Q: The target is a DUF1492 domain-containing protein from Aerococcus: MFYIPPIDEEKTAKKADSILSDYDRLRRLSGYQGRLVANYRYTPEKHVKNAGNYSEDLIEIREEAKAKVLEIENAIDLVEPELGKILEKKYIKHFKNTDIYREYYYSESTFYRFLKKAQIQFAEAFKGGELLCFKNETDRITWN

The starting nanobody, numbered sequentially, is: EVQLVESGGGLVQAGGSLRLSCVASGITIDDDDLAWYRQPPGNERDWVATIDEDEIDYADSVKGRFTVSRDNAKNTLYLQMNSLEPEDTATYYCWDVDNNIWGQGTLVTVSS

The predicted pose of the binder on its target:
Amino acid sequence: MFYIPPIDEEKTAKKADSILSDYDRLRRLSGYQGRLVANYRYTPEKHVKNAGNYSEDLIEIREEAKAKVLEIENAIDLVEPELGKILEKKYIKHFKNTDIYREYYYSESTFYRFLKKAQIQFAEAFKGGELLCFKNETDRITWN
Amino acid sequence: EVQLVESGGGLVQAGGSLRLSCVASGITIDDDDLAWYRQPPGNERDWVATIDEDEIDYADSVKGRFTVSRDNAKNTLYLQMNSLEPEDTATYYCWDVDNNIWGQGTLVTVSS
Repeated sequence: MFYIPPIDEEKTAKKADSILSDYDRLRRLSGYQGRLVANYRYTPEKHVKNAGNYSEDLIEIREEAKAKVLEIENAIDLVEPELGKILEKKYIKHFKNTDIYREYYYSESTFYRFLKKAQIQFAEAFKGGELLCFKNETDRITWN
Repeated sequence: EVQLVESGGGLVQAGGSLRLSCVASGITIDDDDLAWYRQPPGNERDWVATIDEDEIDYADSVKGRFTVSRDNAKNTLYLQMNSLEPEDTATYYCWDVDNNIWGQGTLVTVSS
């Protein structure tokens, strides 16, 4: 059996929010379309004169960004579905908080509590708990 | 075994009342965020109410008619439903948000 020490929920939620908020930037850096069904094809008429001049650093950045996008999407899929809907609307589809809780008929208070819970579950799922902050800074997940 | 079990559903006439119970076993729910949801026939699951320590929130459609309470000694969450309307017909689920455990549901049918 493993043990998860007490989590600092505020710090953990902030880290989750930060990573989730980077989704669109990472998607664009990666060249990956992600979950949005928007097909913006600038490249057909784009005159890419230096395609053969791509540096190894640029290729590495695109691959690293794509890996992070996939990790974000996978972590969202592992969140409880009722909570994962909130993350999808907020961070992928960019709905305002007010639009989300009105759509689902949540009170404002319940929405923010569920958003925080969603962010915590995302943090648990993201890269093996990399985003988890513990109340005691020396604590970590242990395996029995 | 860890589970939540809802009970108290049934057939009731409009204007009537029912009290639902959600009994937890294998876990303690006294510090947990808990919620009631309902799924009307042929529809998706809708939020009804949440309880977090002393704070209870209700969907606008049930405010003033439904009351949530928690009895930590009995490890039980309650939903008192008054002034029931046909629109309240649904399978009602309790959810322990912190442990991510759903009950199997109890059917409430409100006849006109």

A: All structures and outcomes here are computed rather than measured, so they may be mistaken.

Q: The first trial changes the binder's aspartate 57 to asparagine and asparagine 100 to lysine. Asp57, in CDR2, hydrogen-bonds to the target's Ser107, Ser109 and Thr110 and forms a salt bridge with its Arg113. Asn100, in CDR3, hydrogen-bonds to target Glu80. What happens?

A: Predicted binding is much weaker, and no reliable complex emerges. Losing the charge at 57 may undermine its hydrogen bonds, but either mutation could be responsible.

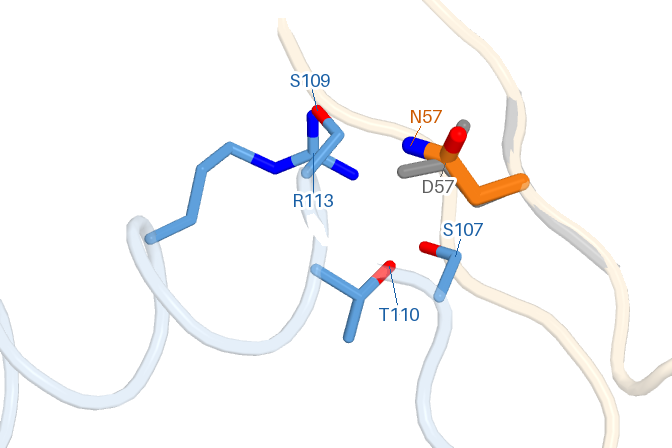
Aspartate 57 to asparagine, overlaid on the earlier pose near Ser107, Ser109, Thr110 and Arg113, with the old side chain gray, the new one orange and target residues blue. Throughout, dashed lines are the polar contacts of just the one model drawn; the discussion ignores those that don't recur across predictions.

Q: What about aspartate 57 to asparagine with threonine 50 to alanine? Thr50, in CDR2, hydrogen-bonds to target Thr110 and rests against Phe114.

A: The pair underperforms badly in silico, leaving the binding mode uncertain. Both mutations alter partners of Thr110, so their effects cannot be separated.

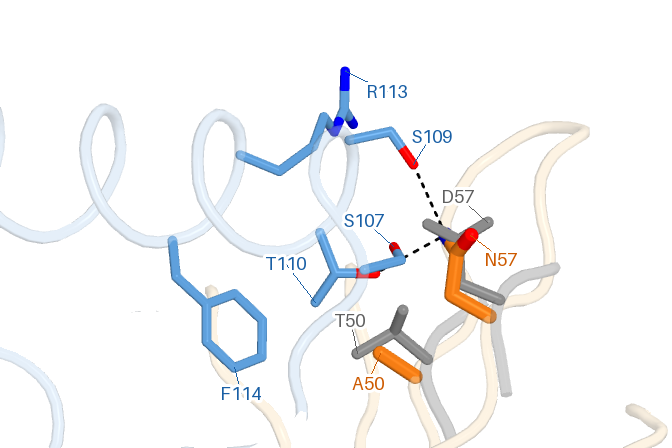
Aspartate 57 to asparagine and threonine 50 to alanine, with target Ser107, Ser109, Thr110, Arg113 and Phe114.

Q: Next, asparagine 100 to lysine accompanies tryptophan 95 to tyrosine. Trp95, in CDR3, lies against the target's Glu80, Glu82, Leu83 and Phe114.

A: Together they are predicted to weaken binding greatly, with no dependable placement. Lysine might seem a natural partner for Glu80, yet both designs carrying it fare poorly, though neither isolates it.

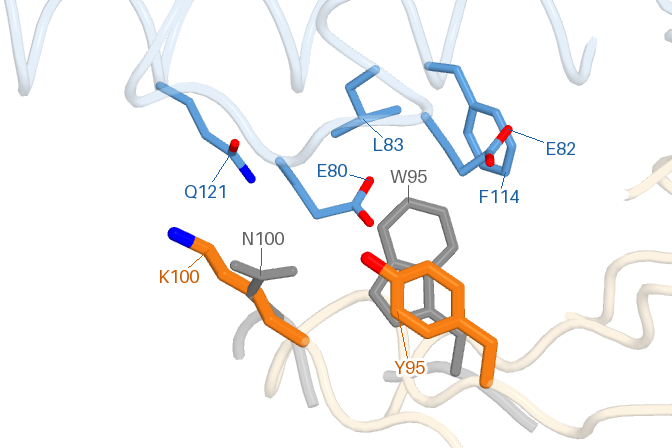
Tryptophan 95 to tyrosine and asparagine 100 to lysine, with target Glu80, Glu82, Leu83, Phe114 and Gln121.

Q: Glu55, in CDR2, forms a salt bridge with target Arg113. How does glutamate 55 to aspartate fare?

A: Predicted binding is about the same, so the baseline stays. The shorter side chain only grazes Arg113, suggesting that this salt bridge is dispensable.

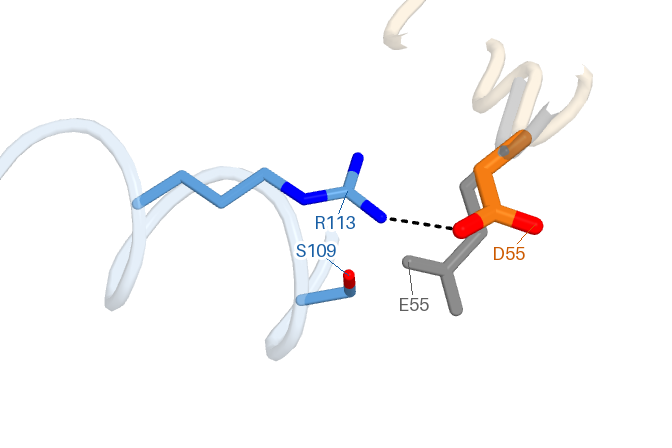
Glutamate 55 to aspartate, with target Ser109 and Arg113.

Q: And threonine 50 to glycine with valine 97 to isoleucine? Thr50 meets the target's Thr110 and Phe114, while Val97, in CDR3, nestles against Phe114 and Lys117.

A: This variant falls far behind in silico and has no convincing pose. Glycine gives up a hydrogen bond and isoleucine adds bulk, and either could matter.

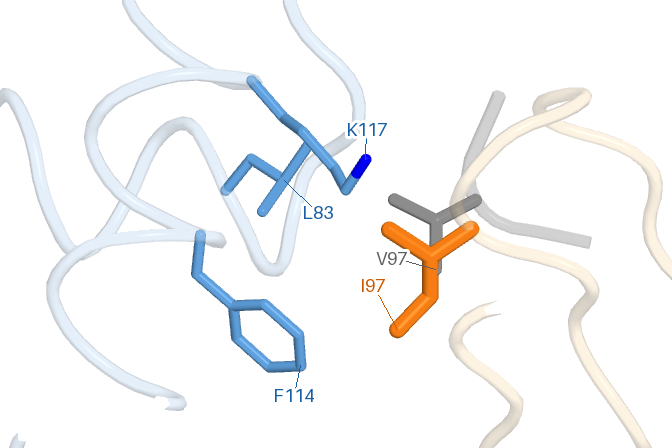
Valine 97 to isoleucine, with target Leu83, Phe114 and Lys117.

Q: What does aspartate 57 to isoleucine do alone, at the position linking target Ser107, Ser109, Thr110 and Arg113?

A: It is predicted to weaken binding sharply, and the complex becomes uncertain. A hydrocarbon side chain cannot accept hydrogen bonds, so it probably leaves this cluster of target hydroxyls unsatisfied.

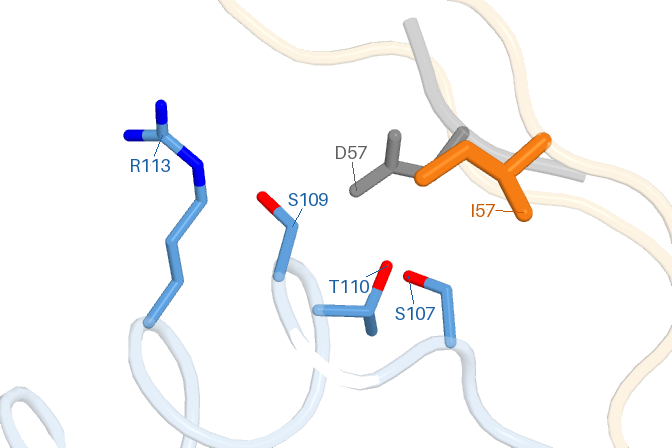
Aspartate 57 to isoleucine, with target Ser107, Ser109, Thr110 and Arg113.

Q: Now take alanine 59 to glutamine and tryptophan 95 to asparagine. Ala59, in CDR2, just brushes target Tyr105, whereas Trp95 covers the patch around Leu83 and Phe114.

A: In silico the result is roughly level, and neither mutation is kept. Asn95 has no lasting target contact, and the binder's Asp57 loses its salt bridge and Asn100 its hydrogen bond. However, Gln59 and binder Asp46 settle against Tyr105, and binder Trp102 against Glu80. These gains may offset the losses, so the large ring at 95 seems replaceable in this combination.

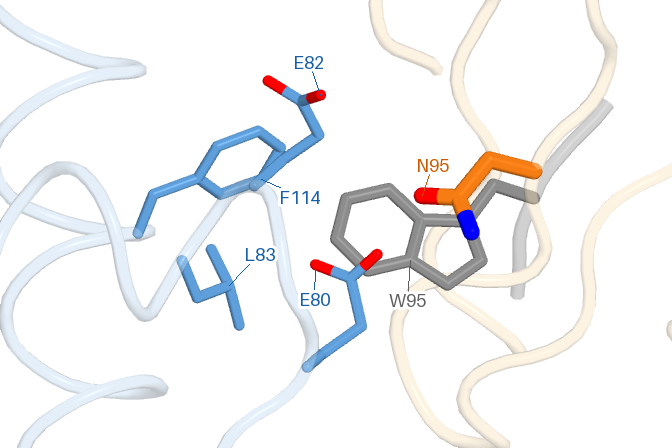
Tryptophan 95 to asparagine, with target Glu80, Glu82, Leu83 and Phe114.

Q: Asp52, in CDR2, lies against target Arg113 and forms a salt bridge with it. What follows from aspartate 52 to serine plus alanine 59 to histidine, beside target Tyr105?

A: Predicted binding hardly moves, and the baseline stands. Ser52 still touches Arg113, and His59 leans on Tyr105. Arg113 loses its salt bridges to binder positions 52 and 57 but gains one from Asp33 in CDR1, so it can apparently switch acidic partners.

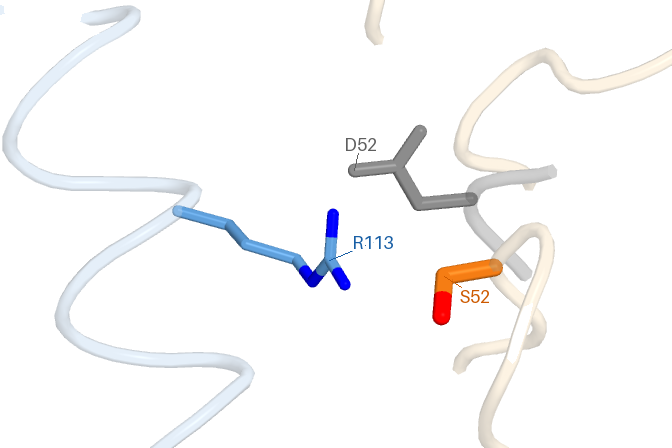
Aspartate 52 to serine, with target Arg113.

Q: How about aspartate 52 to glutamate, beside the same arginine?

A: It performs much like the baseline in silico and is not adopted. Glu52 keeps both the packing and the salt bridge, probably because the flexible arginine accommodates either length.

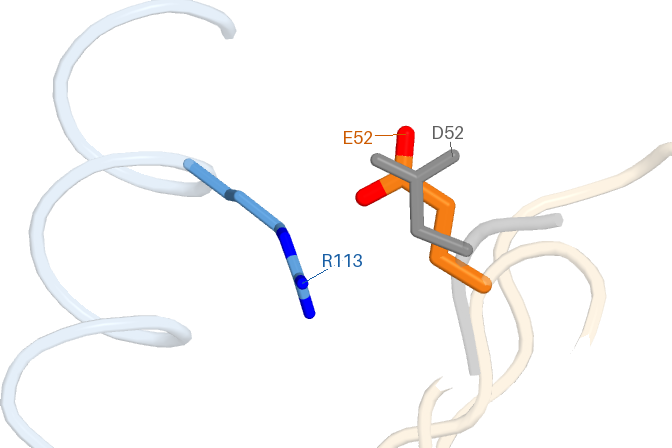
Aspartate 52 to glutamate, with target Arg113.

Q: Asn100 touches target Glu80 and hydrogen-bonds to it. What comes of asparagine 100 to threonine?

A: Predicted binding is stronger, and this becomes the baseline. Thr100 only skims the target's Glu80 and Gln121, while the binder's framework Tyr37 gains a hydrogen bond to target Glu82. The benefit may be indirect, from a small shift in how the binder sits.

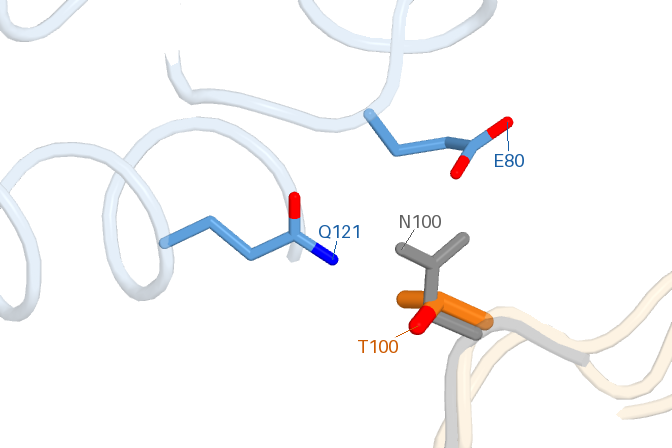
Asparagine 100 to threonine, with target Glu80 and Gln121.

Q: With Thr100 carried forward, what about valine 97 to tyrosine, where the valine meets target Phe114 and Lys117?

A: The mutation is predicted to weaken binding severely, and no trustworthy pose remains. The ring may be too large for the space valine fills.

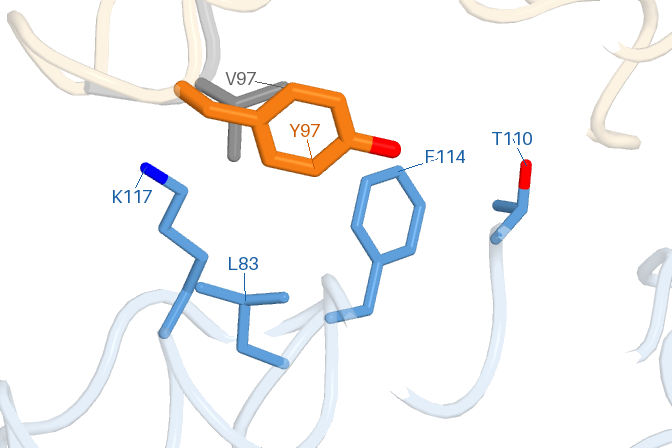
Valine 97 to tyrosine, overlaid on the earlier pose near target Leu83, Thr110, Phe114 and Lys117.

Q: And valine 97 to glutamine, against those same two residues?

A: Predicted binding is again far weaker, without a settled complex. Glutamine is flexible but longer and polar, which probably suits neither the phenylalanine ring nor the lysine's hydrocarbon stem.

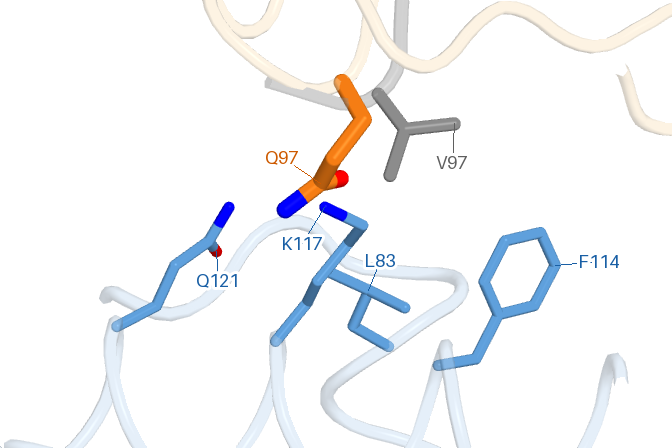
Valine 97 to glutamine, with target Leu83, Phe114, Lys117 and Gln121.

Q: The next trial combines aspartate 57 to threonine with threonine 100 to glutamate. In this baseline, Asp57 bonds to target Ser107, Ser109 and Thr110, including the backbone of Thr110, and Thr100 lightly touches Glu80 and Gln121.

A: The combination underperforms in silico and is dropped. Thr57 keeps hydrogen bonds to Ser107 and Thr110 but loses those to Ser109 and the backbone. Glu100 sits near target Glu124, a likely repulsion, and Tyr37 loses its bond to Glu82. New links from binder Glu44 to target Lys85 and binder Glu55 to Ser109 apparently do not compensate. Either mutation may carry the cost.

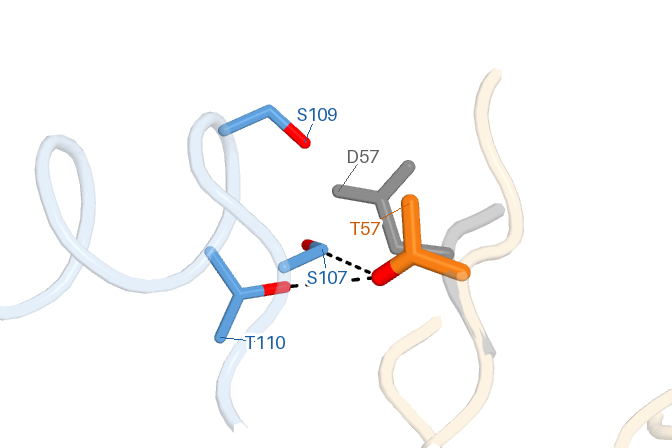
Aspartate 57 to threonine, with target Ser107, Ser109 and Thr110.

Q: What happens with valine 97 to histidine, next to target Phe114 and Lys117?

A: Predicted binding is much weaker, and the binder cannot be placed reliably. Like tyrosine and glutamine, histidine is larger and more polar than valine, so size, polarity or both could explain it.

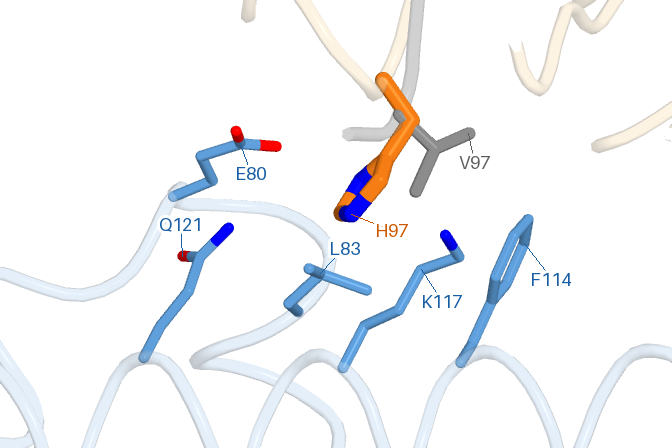
Valine 97 to histidine, with target Glu80, Leu83, Phe114, Lys117 and Gln121.

Q: Aspartate 57 to leucine replaces the partner of target Ser107, Ser109 and Thr110 with a similar shape. How does it do?

A: It underperforms by a wide margin in silico, with no credible pose. Together with isoleucine, this suggests that the site needs hydrogen bonding and that shape alone is insufficient.

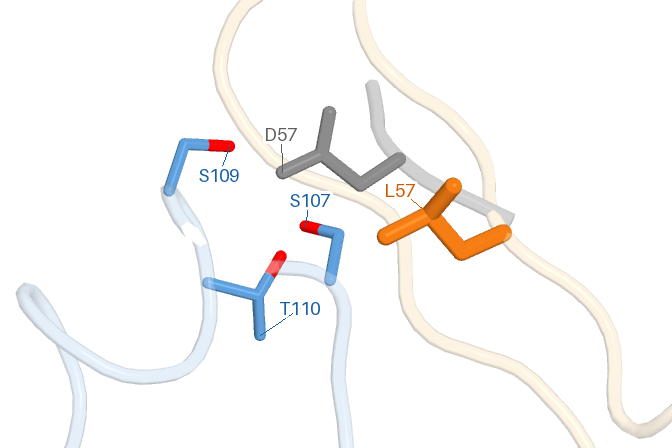
Aspartate 57 to leucine, with target Ser107, Ser109 and Thr110.

Q: Consider threonine 50 to valine with valine 97 to tryptophan. Thr50 now touches and hydrogen-bonds to target Thr110, and Val97 still meets Phe114 and Lys117.

A: These are predicted to weaken binding greatly, leaving the arrangement unresolved. Tryptophan fits the pattern of larger residues faring poorly at 97, so the cost of losing the hydroxyl at 50 remains unclear.

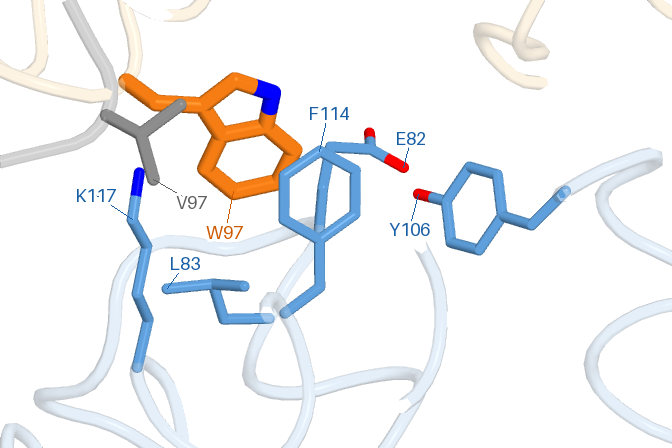
Valine 97 to tryptophan, with target Glu82, Leu83, Tyr106, Phe114 and Lys117.

Q: What of aspartate 57 to serine, facing the target's hydroxyl cluster, with valine 97 to threonine, facing Phe114 and Lys117?

A: Predicted binding is far weaker, and no clear complex forms. Serine may be unable to supply all of aspartate's bonds, while threonine brings a hydroxyl to a nonpolar contact. Neither effect is isolated.

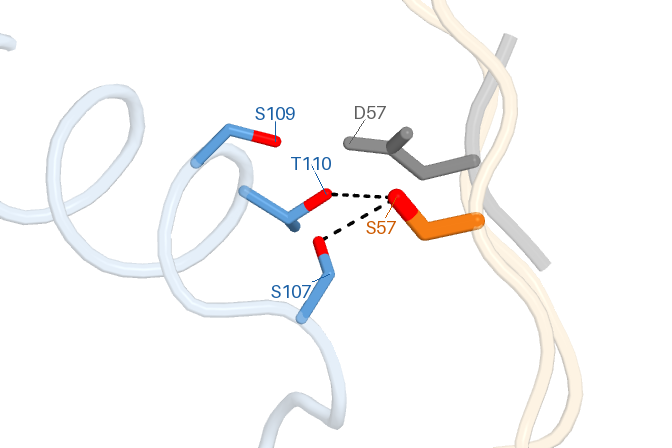
Aspartate 57 to serine, with target Ser107, Ser109 and Thr110.

Q: Then comes aspartate 52 to phenylalanine with asparagine 99 to alanine. Asp52 touches and pairs with target Arg113, while Asn99, in CDR3, has no persistent target contact.

A: The pair outperforms the baseline in silico, and both mutations are kept. Phe52 lies against the target's Ser109 and Arg113, and binder Asp33 gains a salt bridge to Arg113. Aromatic rings pair well with arginine, so this may add packing while a neighbor balances the charge. Ala99 stays clear of the target, but an indirect contribution cannot be excluded.

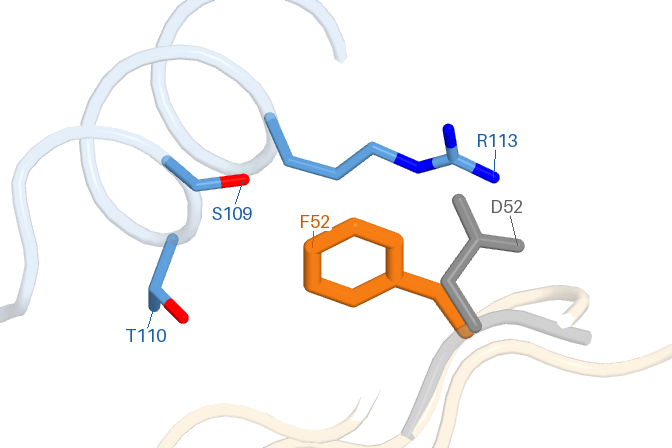
Aspartate 52 to phenylalanine, with target Ser109, Thr110 and Arg113.

Q: Which design comes out best overall?

A: The one combining asparagine 100 to threonine, aspartate 52 to phenylalanine and asparagine 99 to alanine. Its predicted binding is much stronger than the starting design's, although the modelled interface is only moderately certain.

Its sequence is: EVQLVESGGGLVQAGGSLRLSCVASGITIDDDDLAWYRQPPGNERDWVATIFEDEIDYADSVKGRFTVSRDNAKNTLYLQMNSLEPEDTATYYCWDVDATIWGQGTLVTVSS

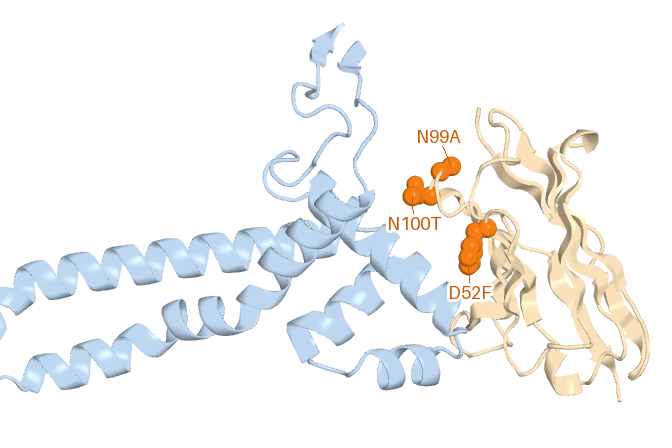
The whole final complex, with the target pale blue, the binder pale orange and side chains that differ from the start as orange spheres.

Q: What does this target want from a binder?

A: The predictions favor aspartate at binder position 57, bonding to the target's Ser107, Ser109 and Thr110, and small, nonpolar valine at 97, against Phe114 and Lys117. Thr50 seems worth keeping beside Thr110, though it never changes alone. Position 52 accepts varied side chains, with phenylalanine in the best design, where binder Asp33, Glu53 and Asp98 balance the target's Arg113 and Lys117. At 100, threonine is favored.

Aromatic residues complete the modelled interface: binder Trp47 lies on the target's Tyr105 to Ser107 loop, and Tyr37, Trp95 and Trp102 surround its Glu80 and Glu82. Of these, only Trp95 is varied, and one combination tolerates its loss.

The predictions argue against hydrocarbon side chains at 57, larger or more polar ones at 97 and, less certainly, charged ones at 100.